Biochemist: The target is a helix-turn-helix transcriptional regulator from the Klebsiella/Raoultella group.

Target sequence: MLVLPASRIPGVACIIIPEPFFSGSALMAVFNVKPAENAVAELLVRGMTPAECALHLDVSITTIRTHLSALYRKTHTRNQSELLLIIRAIHG

Starting antibody Fv: VH: QVQLVQSGAEVKKPGSSVKVSCKASGYNVYLYRTHWVRQAPGQGLEWIGWIYLWLGETEYNEKFKGKATITADESTNTAYMELSSLRSEDTAVYYCARISKRRGDNYWGQGTLVTVSS VL: DIQMTQSPSTLSASVGDRVTITCRSSQSLVDDDGDNLLEWYQQKPGKAPKLLIYKASNLASGVPARFSGSGSGTEFTLTISSLQPDDFATYYCFQQNHLPLTFGQGTKVEVK

In silico complex, binder last:
């Protein structure tokens, strides 16, 4: 069982991730992130721009912006820099 | 390099089912859309649906909802399409294909003839 | 469903002819990024379709330069500048902008 500090998430002191789910998509487990949204997050962690994500996933840039908006809302972040910090915190 | 190899021809009786396989090599099936397309004898091409594991997407032409079930197994690098409650009008060549919307990469399996007759 | 109408249905031509095939869609094929999500395929009997053109005008890898695509929105054209013996086949347009994805009815190019 993994326990992460969650001081940046309103009303949540810790994030508890059951061990069977940690090796997979922690964003999906913790924040109810959809597969497509998680795919965008994975590529952003690798240093891809939104335009590169669109090409890599074979979707429109508008679709990428929709997924980013959903990621910000679900993770309570305001921008890509904050999102990446949350991703690092829950993946280690 | 990139190759899609489909299972062999099938002869089936009405009311039965068939599962066509599409084994990918040269790439990971998880990362790309796999489409299924059919062509009835002497007819044009008809899109059935796609699966895209990475995005968690499975899309169907409404005409084939309830008839076709599309799945994929990353561990064997294989996509599948199952046709249920077979009827004579289901007789066709069924293709799997890796088709991109925007990148121009495009690879097709050799096709699988499914014949439904009594 | 988007209707994809090709014309002509059958075309008789000789080697060396300039061949033009038209595809009309019932709705715009321009996506949110301004790309026309229209493809052209060639198919010979007993073979899988082969991609010729993607995004209306981009030549697919390994396709001879005598093939070209043009058009935007709802009207698209495939042109073969000088028909070769290898080009006698059936041609399909295919749209990827709206679900369900749909093919045109096909155009058979045959020996005159």
């Amino acid at each position: 069982m993994l326990v992460l500090p969650a001081s940046r998430i309103p009303g949540v002191a810790c994030i508890i991730i059951p061990e069977p789910f940690f090796s997979g998509s922690a964003l999906m487990a913790v924040f109810n992130v959809k597969p497509a949204e998680n795919a965008v997050a994975e590529l952003l962690v690798r240093g891809m721009t939104p335009a590169e994500c669109a090409l890599h996933l074979d979707v429109s840039i508008t679709t990428i912006r929709t997924h980013l908006s959903a990621l910000y809302r679900k993770t309570h972040t305001r921008n890509q820099s904050e999102l990446l910090l949350i991703i690092r915190a829950i993946h280690g | 390099q990139v190759q899609l190899v489909q299972s062999g021809a099938e002869v089936k009786k009405p009311g039965s089912s068939v599962k066509v396989s599409c084994k990918a090599s040269g790439y990971n099936v998880y990362l790309y859309r796999t489409h299924w397309v059919r062509q009835a004898p002497g007819q044009g091409l008809e899109w059935i649906g796609w699966i895209y594991l990475w995005l968690g997407e499975t899309e169907y032409n409404e005409k084939f909802k309830g008839k076709a079930t599309i799945t994929a197994d990353e561990s064997t690098n294989t996509a599948y399409m199952e046709l249920s409650s077979l009827r004579s009008e289901d007789t066709a060549v069924y293709y799997c294909a890796r088709i991109s919307k925007r990148r121009g990469d495009n690879y097709w399996g050799q096709g699988t003839l499914v014949t439904v007759s009594s | 469903d988007i209707q994809m109408t090709q014309s002509p249905s059958t075309l008789s031509a000789s080697v060396g002819d300039r061949v033009t095939i038209t595809c009309r869609s019932s709705q715009s094929l321009v996506d949110d990024d301004g790309d026309n999500l229209l493809e052209w395929y060639q198919q010979k009997p007993g073979k899988a379709p082969k991609l010729l053109i993607y995004k209306a005008s981009n030549l697919a890898s390994g396709v001879p330069a005598r093939f070209s695509g043009s058009g935007s929105g709802t009207e698209f054209t495939l042109t073969i500048s000088s028909l070769q013996p290898d080009d006698f086949a059936t041609y399909y347009c295919f749209q990827q902008n709206h679900l369900p994805l749909t093919f045109g009815q096909g155009t058979k190019v045959e020996v005159k």

Structural biologist: The structures and binding effects here are all predictions, so experiments might show something different.

Biochemist: The first step combines H:W54R, H:R102Y and L:D32E, numbering sequentially along the heavy (H:) and light (L:) chains and leaving target residues unprefixed. Does it do anything to binding at all?

Structural biologist: Yes, it strengthens predicted binding, and this design becomes the baseline. In CDR-H2, H:Arg54 gives up tryptophan's contact with Leu43 but turns the Glu42 hydrogen bond into a salt bridge and hydrogen-bonds to His56, despite lying near positive Arg46. In CDR-H3, H:Tyr102 keeps its backbone hydrogen bond to Asp58 and adds packing there. In CDR-L1, the longer L:Glu32 reaches Ser60 for a hydrogen bond. Any of the three could be responsible.

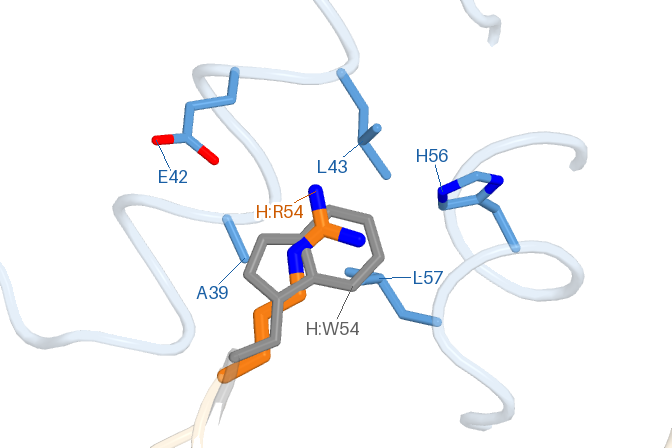
H:W54R, with the old side chain gray, the new one orange, and target residues including Glu42, Leu43 and His56 blue. Here and below, any dashes link polar atoms that lie close in one sampled model; the discussion ignores those that don't recur across predictions.

Biochemist: Is H:R103L, with the reversions H:R54W and L:E32D, expected to enhance or reduce affinity?

Structural biologist: It's expected to reduce it sharply. H:Arg103 normally hydrogen-bonds to the backbone of Leu55 and His56, which a leucine side chain cannot do. That is a plausible cause, but no reliable pose emerges to show the new contacts.

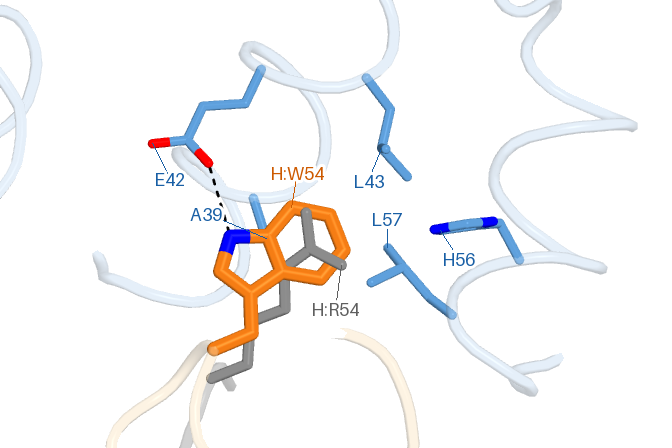
H:R54W beside the target's Ala39, Glu42 and Leu57.

Biochemist: Does H:L55I undermine what the baseline already does well?

Structural biologist: No, it's predicted to keep pace, though it isn't adopted. Leucine rests against Ala36 and Leu57, isoleucine only against Ala36, so that second contact seems dispensable.

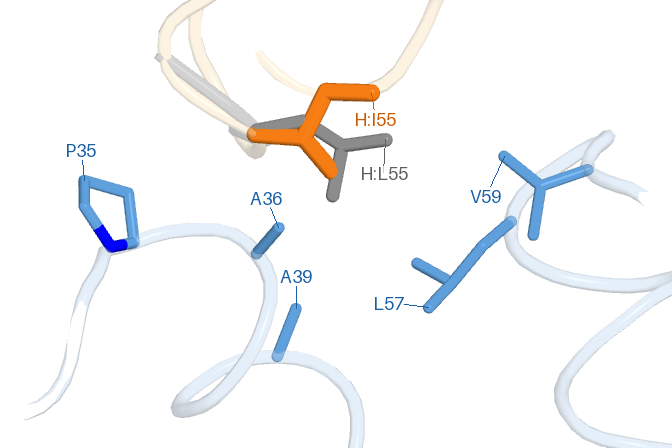
H:L55I with the target's Ala36 and Leu57.

Biochemist: How would H:R33Y with H:K101T change engagement with the target?

Structural biologist: Modelled engagement weakens greatly, and the pose changes. H:Arg33, in CDR-H1, and H:Lys101 both hold Asp58 in the baseline. The tyrosine instead meets Val59, Ser60 and Thr63, while the threonine only grazes the target. I infer that Asp58 helps anchor the original pose.

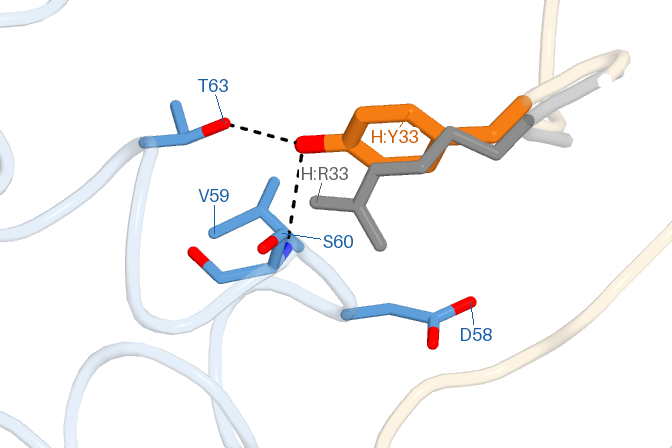
H:R33Y near the target's Asp58, Ser60 and Thr63, with the old binder laid onto the new pose.

Biochemist: Does H:R54E strengthen or weaken the complex?

Structural biologist: It weakens the predicted complex. Glutamate still touches Leu57 but loses Ala39, His56 and the salt bridge, and its negative charge probably suits Glu42 poorly.

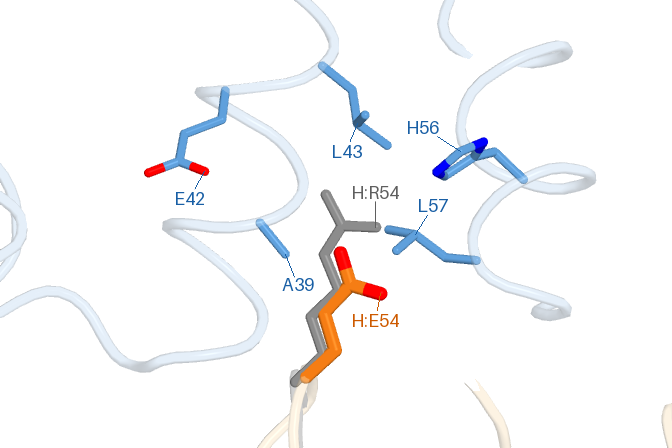
H:R54E with the target's Ala39, Glu42, His56 and Leu57.

Biochemist: What would you expect H:R54N to do to binding, if anything?

Structural biologist: I'd expect it to weaken binding too. Asparagine loses arginine's bonds and merely brushes Pro35, Ala39 and Leu57. It is uncharged, so repulsion cannot explain both results; reach may matter as well.

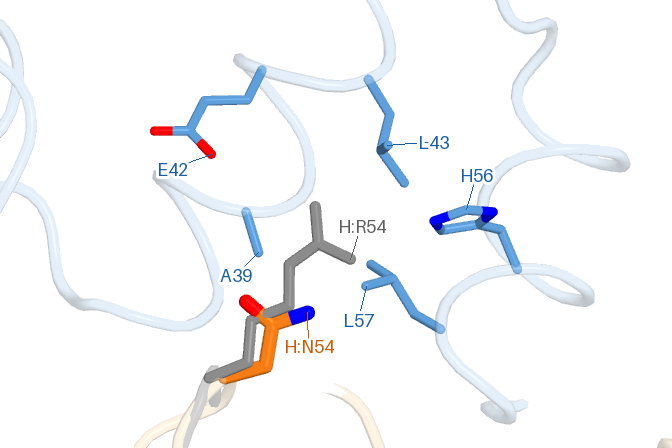
H:R54N beside the target's Ala39, Glu42 and Leu57.

Biochemist: Do H:T58L and L:D35I together affect binding at all?

Structural biologist: Yes, computed binding strengthens, and both join the baseline. These mutations put hydrophobic side chains into CDR-H2 and CDR-L1, but neither position touches the target consistently, before or after. The contacts don't explain the gain.

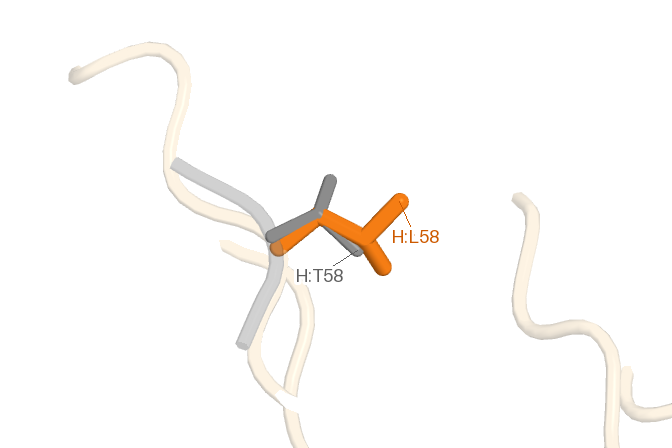
H:T58L, with no target residue close enough to draw.

Biochemist: Should L:D31L raise or lower affinity?

Structural biologist: It's expected to lower it. The aspartate only skims Ser60, and leucine makes no lasting contact. Elsewhere, however, H:Arg54 loses Ala39 and its Glu42 salt bridge, and L:Glu32 stops packing against Ser60. Perhaps L:Asp31 supports the loop shape that seats the binder.

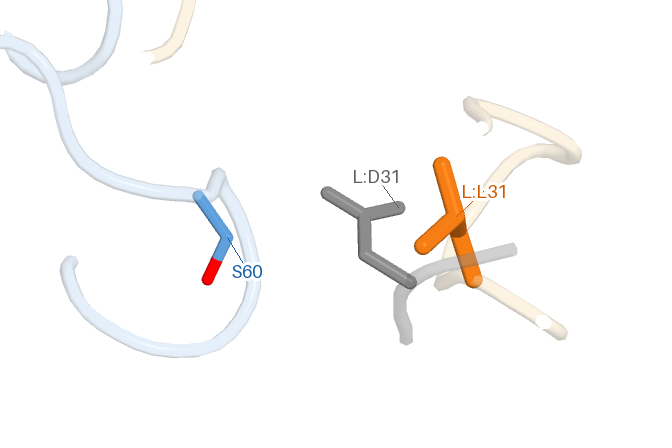
L:D31L near the target's Ser60.

Biochemist: Does H:R54W on its own undermine the baseline?

Structural biologist: No, it keeps pace in the prediction, so arginine stays. Tryptophan lacks the salt bridge but lies against Ala39, Leu43, His56 and Leu57. Broad packing apparently substitutes for charge pairing here. That also casts more suspicion on the other two mutations in the second step.

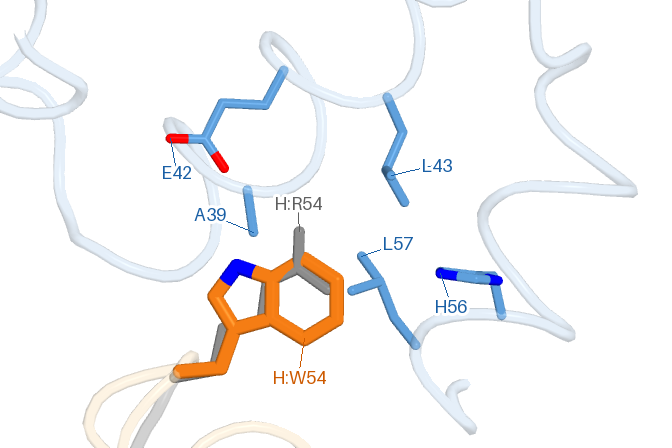
H:R54W with the target's Ala39, Leu43, His56 and Leu57.

Biochemist: How would H:Y52R plus L:D33I change engagement?

Structural biologist: Predicted engagement becomes far weaker. H:Arg52 preserves tyrosine's hydrogen bond to the Leu57 backbone, but L:Ile33 loses aspartate's bonds to Ile61 and Thr62, retaining only contact with Ser60. H:Arg54 also lets go of Ala39 and Glu42. A nonpolar side chain probably suits that polar patch badly, though neither mutation is isolated.

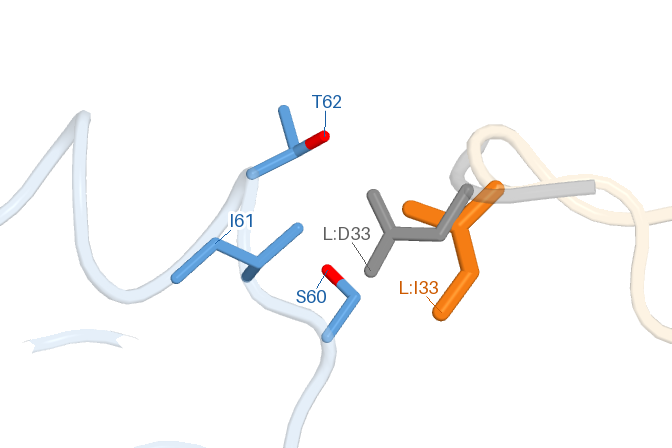
L:D33I beside the target's Ser60, Ile61 and Thr62.

Biochemist: Does H:L31N make the complex stronger or weaker?

Structural biologist: Stronger, as modelled, and it enters the baseline. This CDR-H1 position becomes polar, but neither residue has a persistent target contact, so the interface offers no explanation.

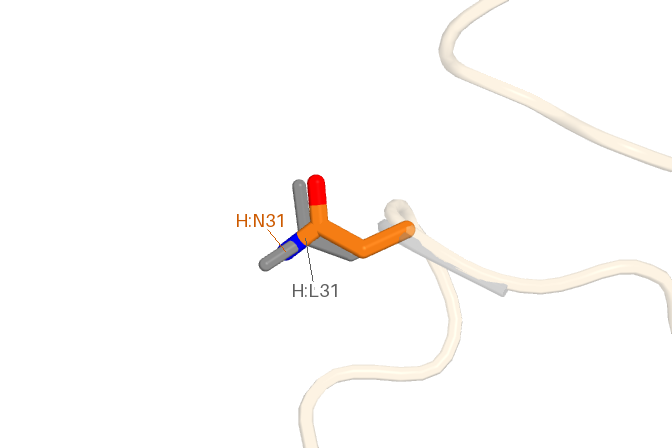
H:L31N, with no target residue near enough to show.

Biochemist: What would you expect from H:G56Y, H:R103S and L:D31P together?

Structural biologist: I'd expect weaker binding. H:Tyr56 packs against Pro35, which glycine hardly reaches, but the short H:Ser103 loses arginine's hydrogen bonds to Leu55 and His56. L:Pro31 gives up a faint Ser60 contact, and L:Glu32 and L:Asp33 each lose some packing. Those losses seem to outweigh the gain.

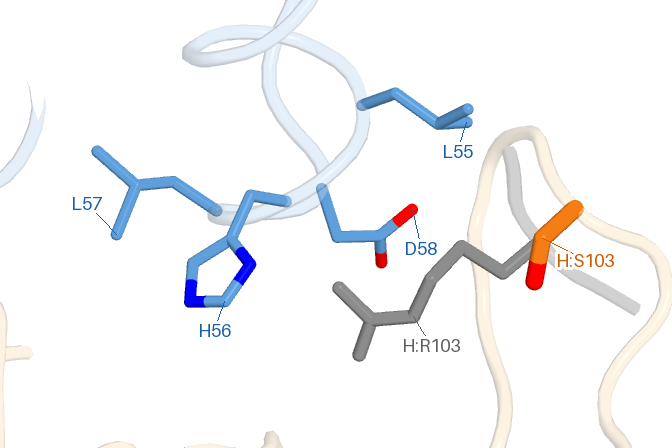
H:R103S with the target's Leu55, His56 and Asp58.

Biochemist: Does H:R33K do anything to binding?

Structural biologist: Not really; it's predicted to be neutral, and arginine remains. Lysine scarcely touches Asp58, losing both the salt bridge and the hydrogen bond to its backbone. Those bonds therefore look dispensable, perhaps because a nearby positive charge suffices.

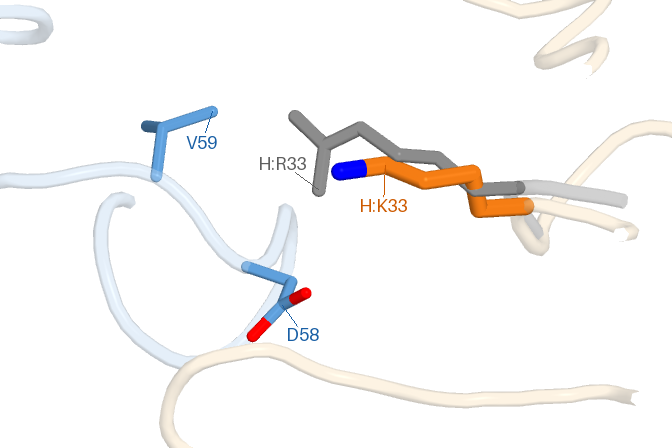
H:R33K near the target's Asp58 and Val59.

Biochemist: Is combining H:Y52T, H:Y102F and L:D33S likely to enhance or reduce affinity?

Structural biologist: It's expected to reduce it. H:Phe102 keeps tyrosine's contacts, but H:Thr52 loses the Leu57 hydrogen bond and L:Ser33 loses those to Ile61 and Thr62. L:Glu32 also packs less. Both small replacements are polar, so polarity without the reach or charge may be insufficient.

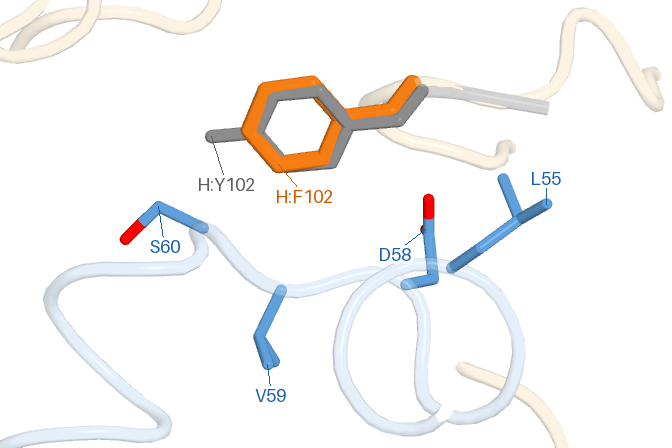
H:Y102F beside the target's Asp58, Val59 and Ser60.

Biochemist: Do H:R33P, H:Y52L and H:L55E undermine what the baseline does well?

Structural biologist: Yes, severely, in the prediction. H:Pro33 and H:Leu52 lose the bonds to Asp58 and Leu57, and H:Glu55 trades hydrophobic packing for a hydrogen bond to His67. H:Arg54 loses Ala39 and Glu42. New hydrogen bonds from H:Arg54 to Leu57 and H:Arg103 to Asp58 apparently cannot compensate.

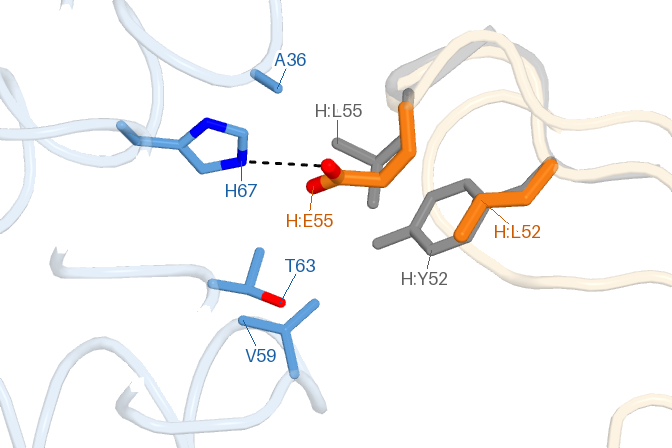
H:L55E and H:Y52L with the target's Ala36, Val59, Thr63 and His67, the old binder laid onto the new pose.

Biochemist: How would engagement change with H:Y52F, H:Y102D and L:D33E?

Structural biologist: It's computed to weaken greatly. H:Phe52 lacks the hydroxyl to bond with Leu57. H:Asp102 loses tyrosine's packing and backbone bond, and puts negative charge beside Asp58. L:Glu33 holds Ile61 but loses Thr62, and H:Arg103 loses its His56 bond. Repulsion plausibly contributes, but the effects can't be separated.

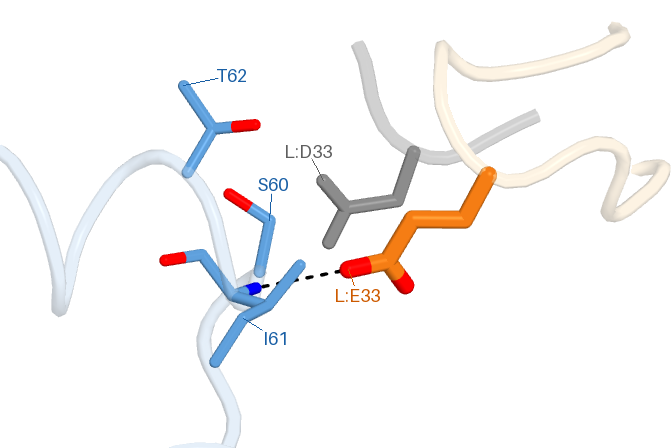
L:D33E with the target's Ser60, Ile61 and Thr62.

Biochemist: Does H:Y102F alone strengthen or weaken the complex?

Structural biologist: Neither, by prediction, so tyrosine stays. Phenylalanine keeps the backbone bond and covers Asp58, Val59 and Ser60, although L:Asp33 loses its Ser60 packing. The hydroxyl seems unnecessary, which points to H:Y52T, L:D33S or both for that earlier decline.

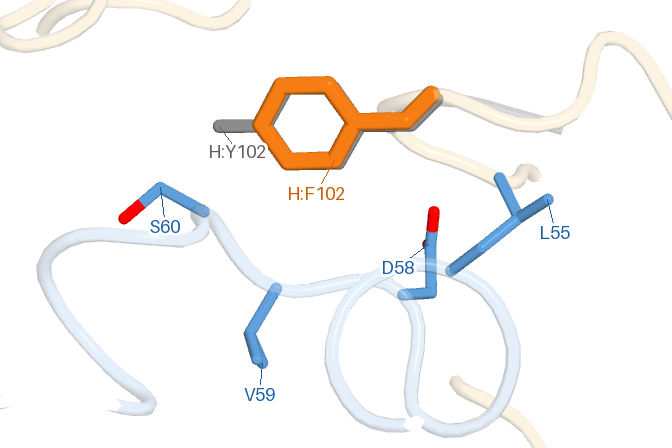
H:Y102F near the target's Leu55, Asp58, Val59 and Ser60.

Biochemist: Which design is best overall?

Structural biologist: The one carrying H:L31N, H:W54R, H:T58L, H:R102Y, L:D32E and L:D35I. It's predicted to bind far better than the start, with a confidently modelled interface.

Final sequence: VH: QVQLVQSGAEVKKPGSSVKVSCKASGYNVYNYRTHWVRQAPGQGLEWIGWIYLRLGELEYNEKFKGKATITADESTNTAYMELSSLRSEDTAVYYCARISKYRGDNYWGQGTLVTVSS VL: DIQMTQSPSTLSASVGDRVTITCRSSQSLVDEDGINLLEWYQQKPGKAPKLLIYKASNLASGVPARFSGSGSGTEFTLTISSLQPDDFATYYCFQQNHLPLTFGQGTKVEVK

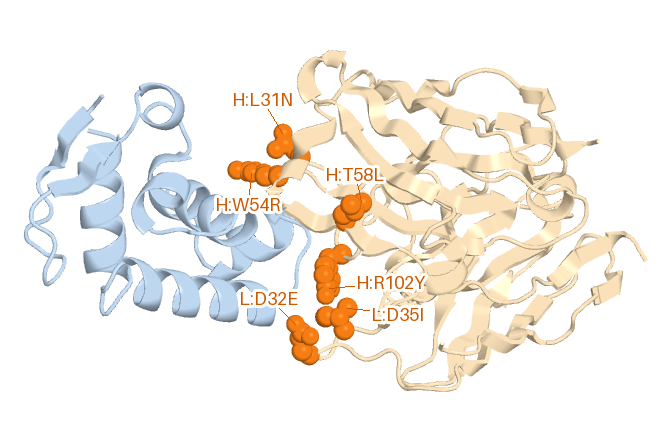
The final complex, target pale blue and binder pale orange, with side chains that differ from the start as orange spheres.

Biochemist: So what does this target want from a binder?

Structural biologist: The predictions favor hydrogen bonds along its Leu55 to Thr62 stretch, many to the backbone. Around Asp58, they favor an aromatic ring at H:102, arginine or lysine at H:33, and the backbone bond from H:Lys101. H:Tyr52, H:Arg103 and L:Asp33 supply flanking bonds, with L:Glu32 reaching Ser60, though the evidence for these and H:Lys101 comes from combined mutations.

They also favor a large side chain at H:54, arginine or tryptophan, spanning Ala39 and Leu57, and leucine or isoleucine at H:55 against Ala36. H:Asn31 and the H:Leu58 and L:Ile35 pair help without steady contact. The predictions argue against glutamate or asparagine at H:54, leucine replacing L:Asp31, and combinations that put negative charge beside Asp58 or strip away the flanking hydrogen bonds.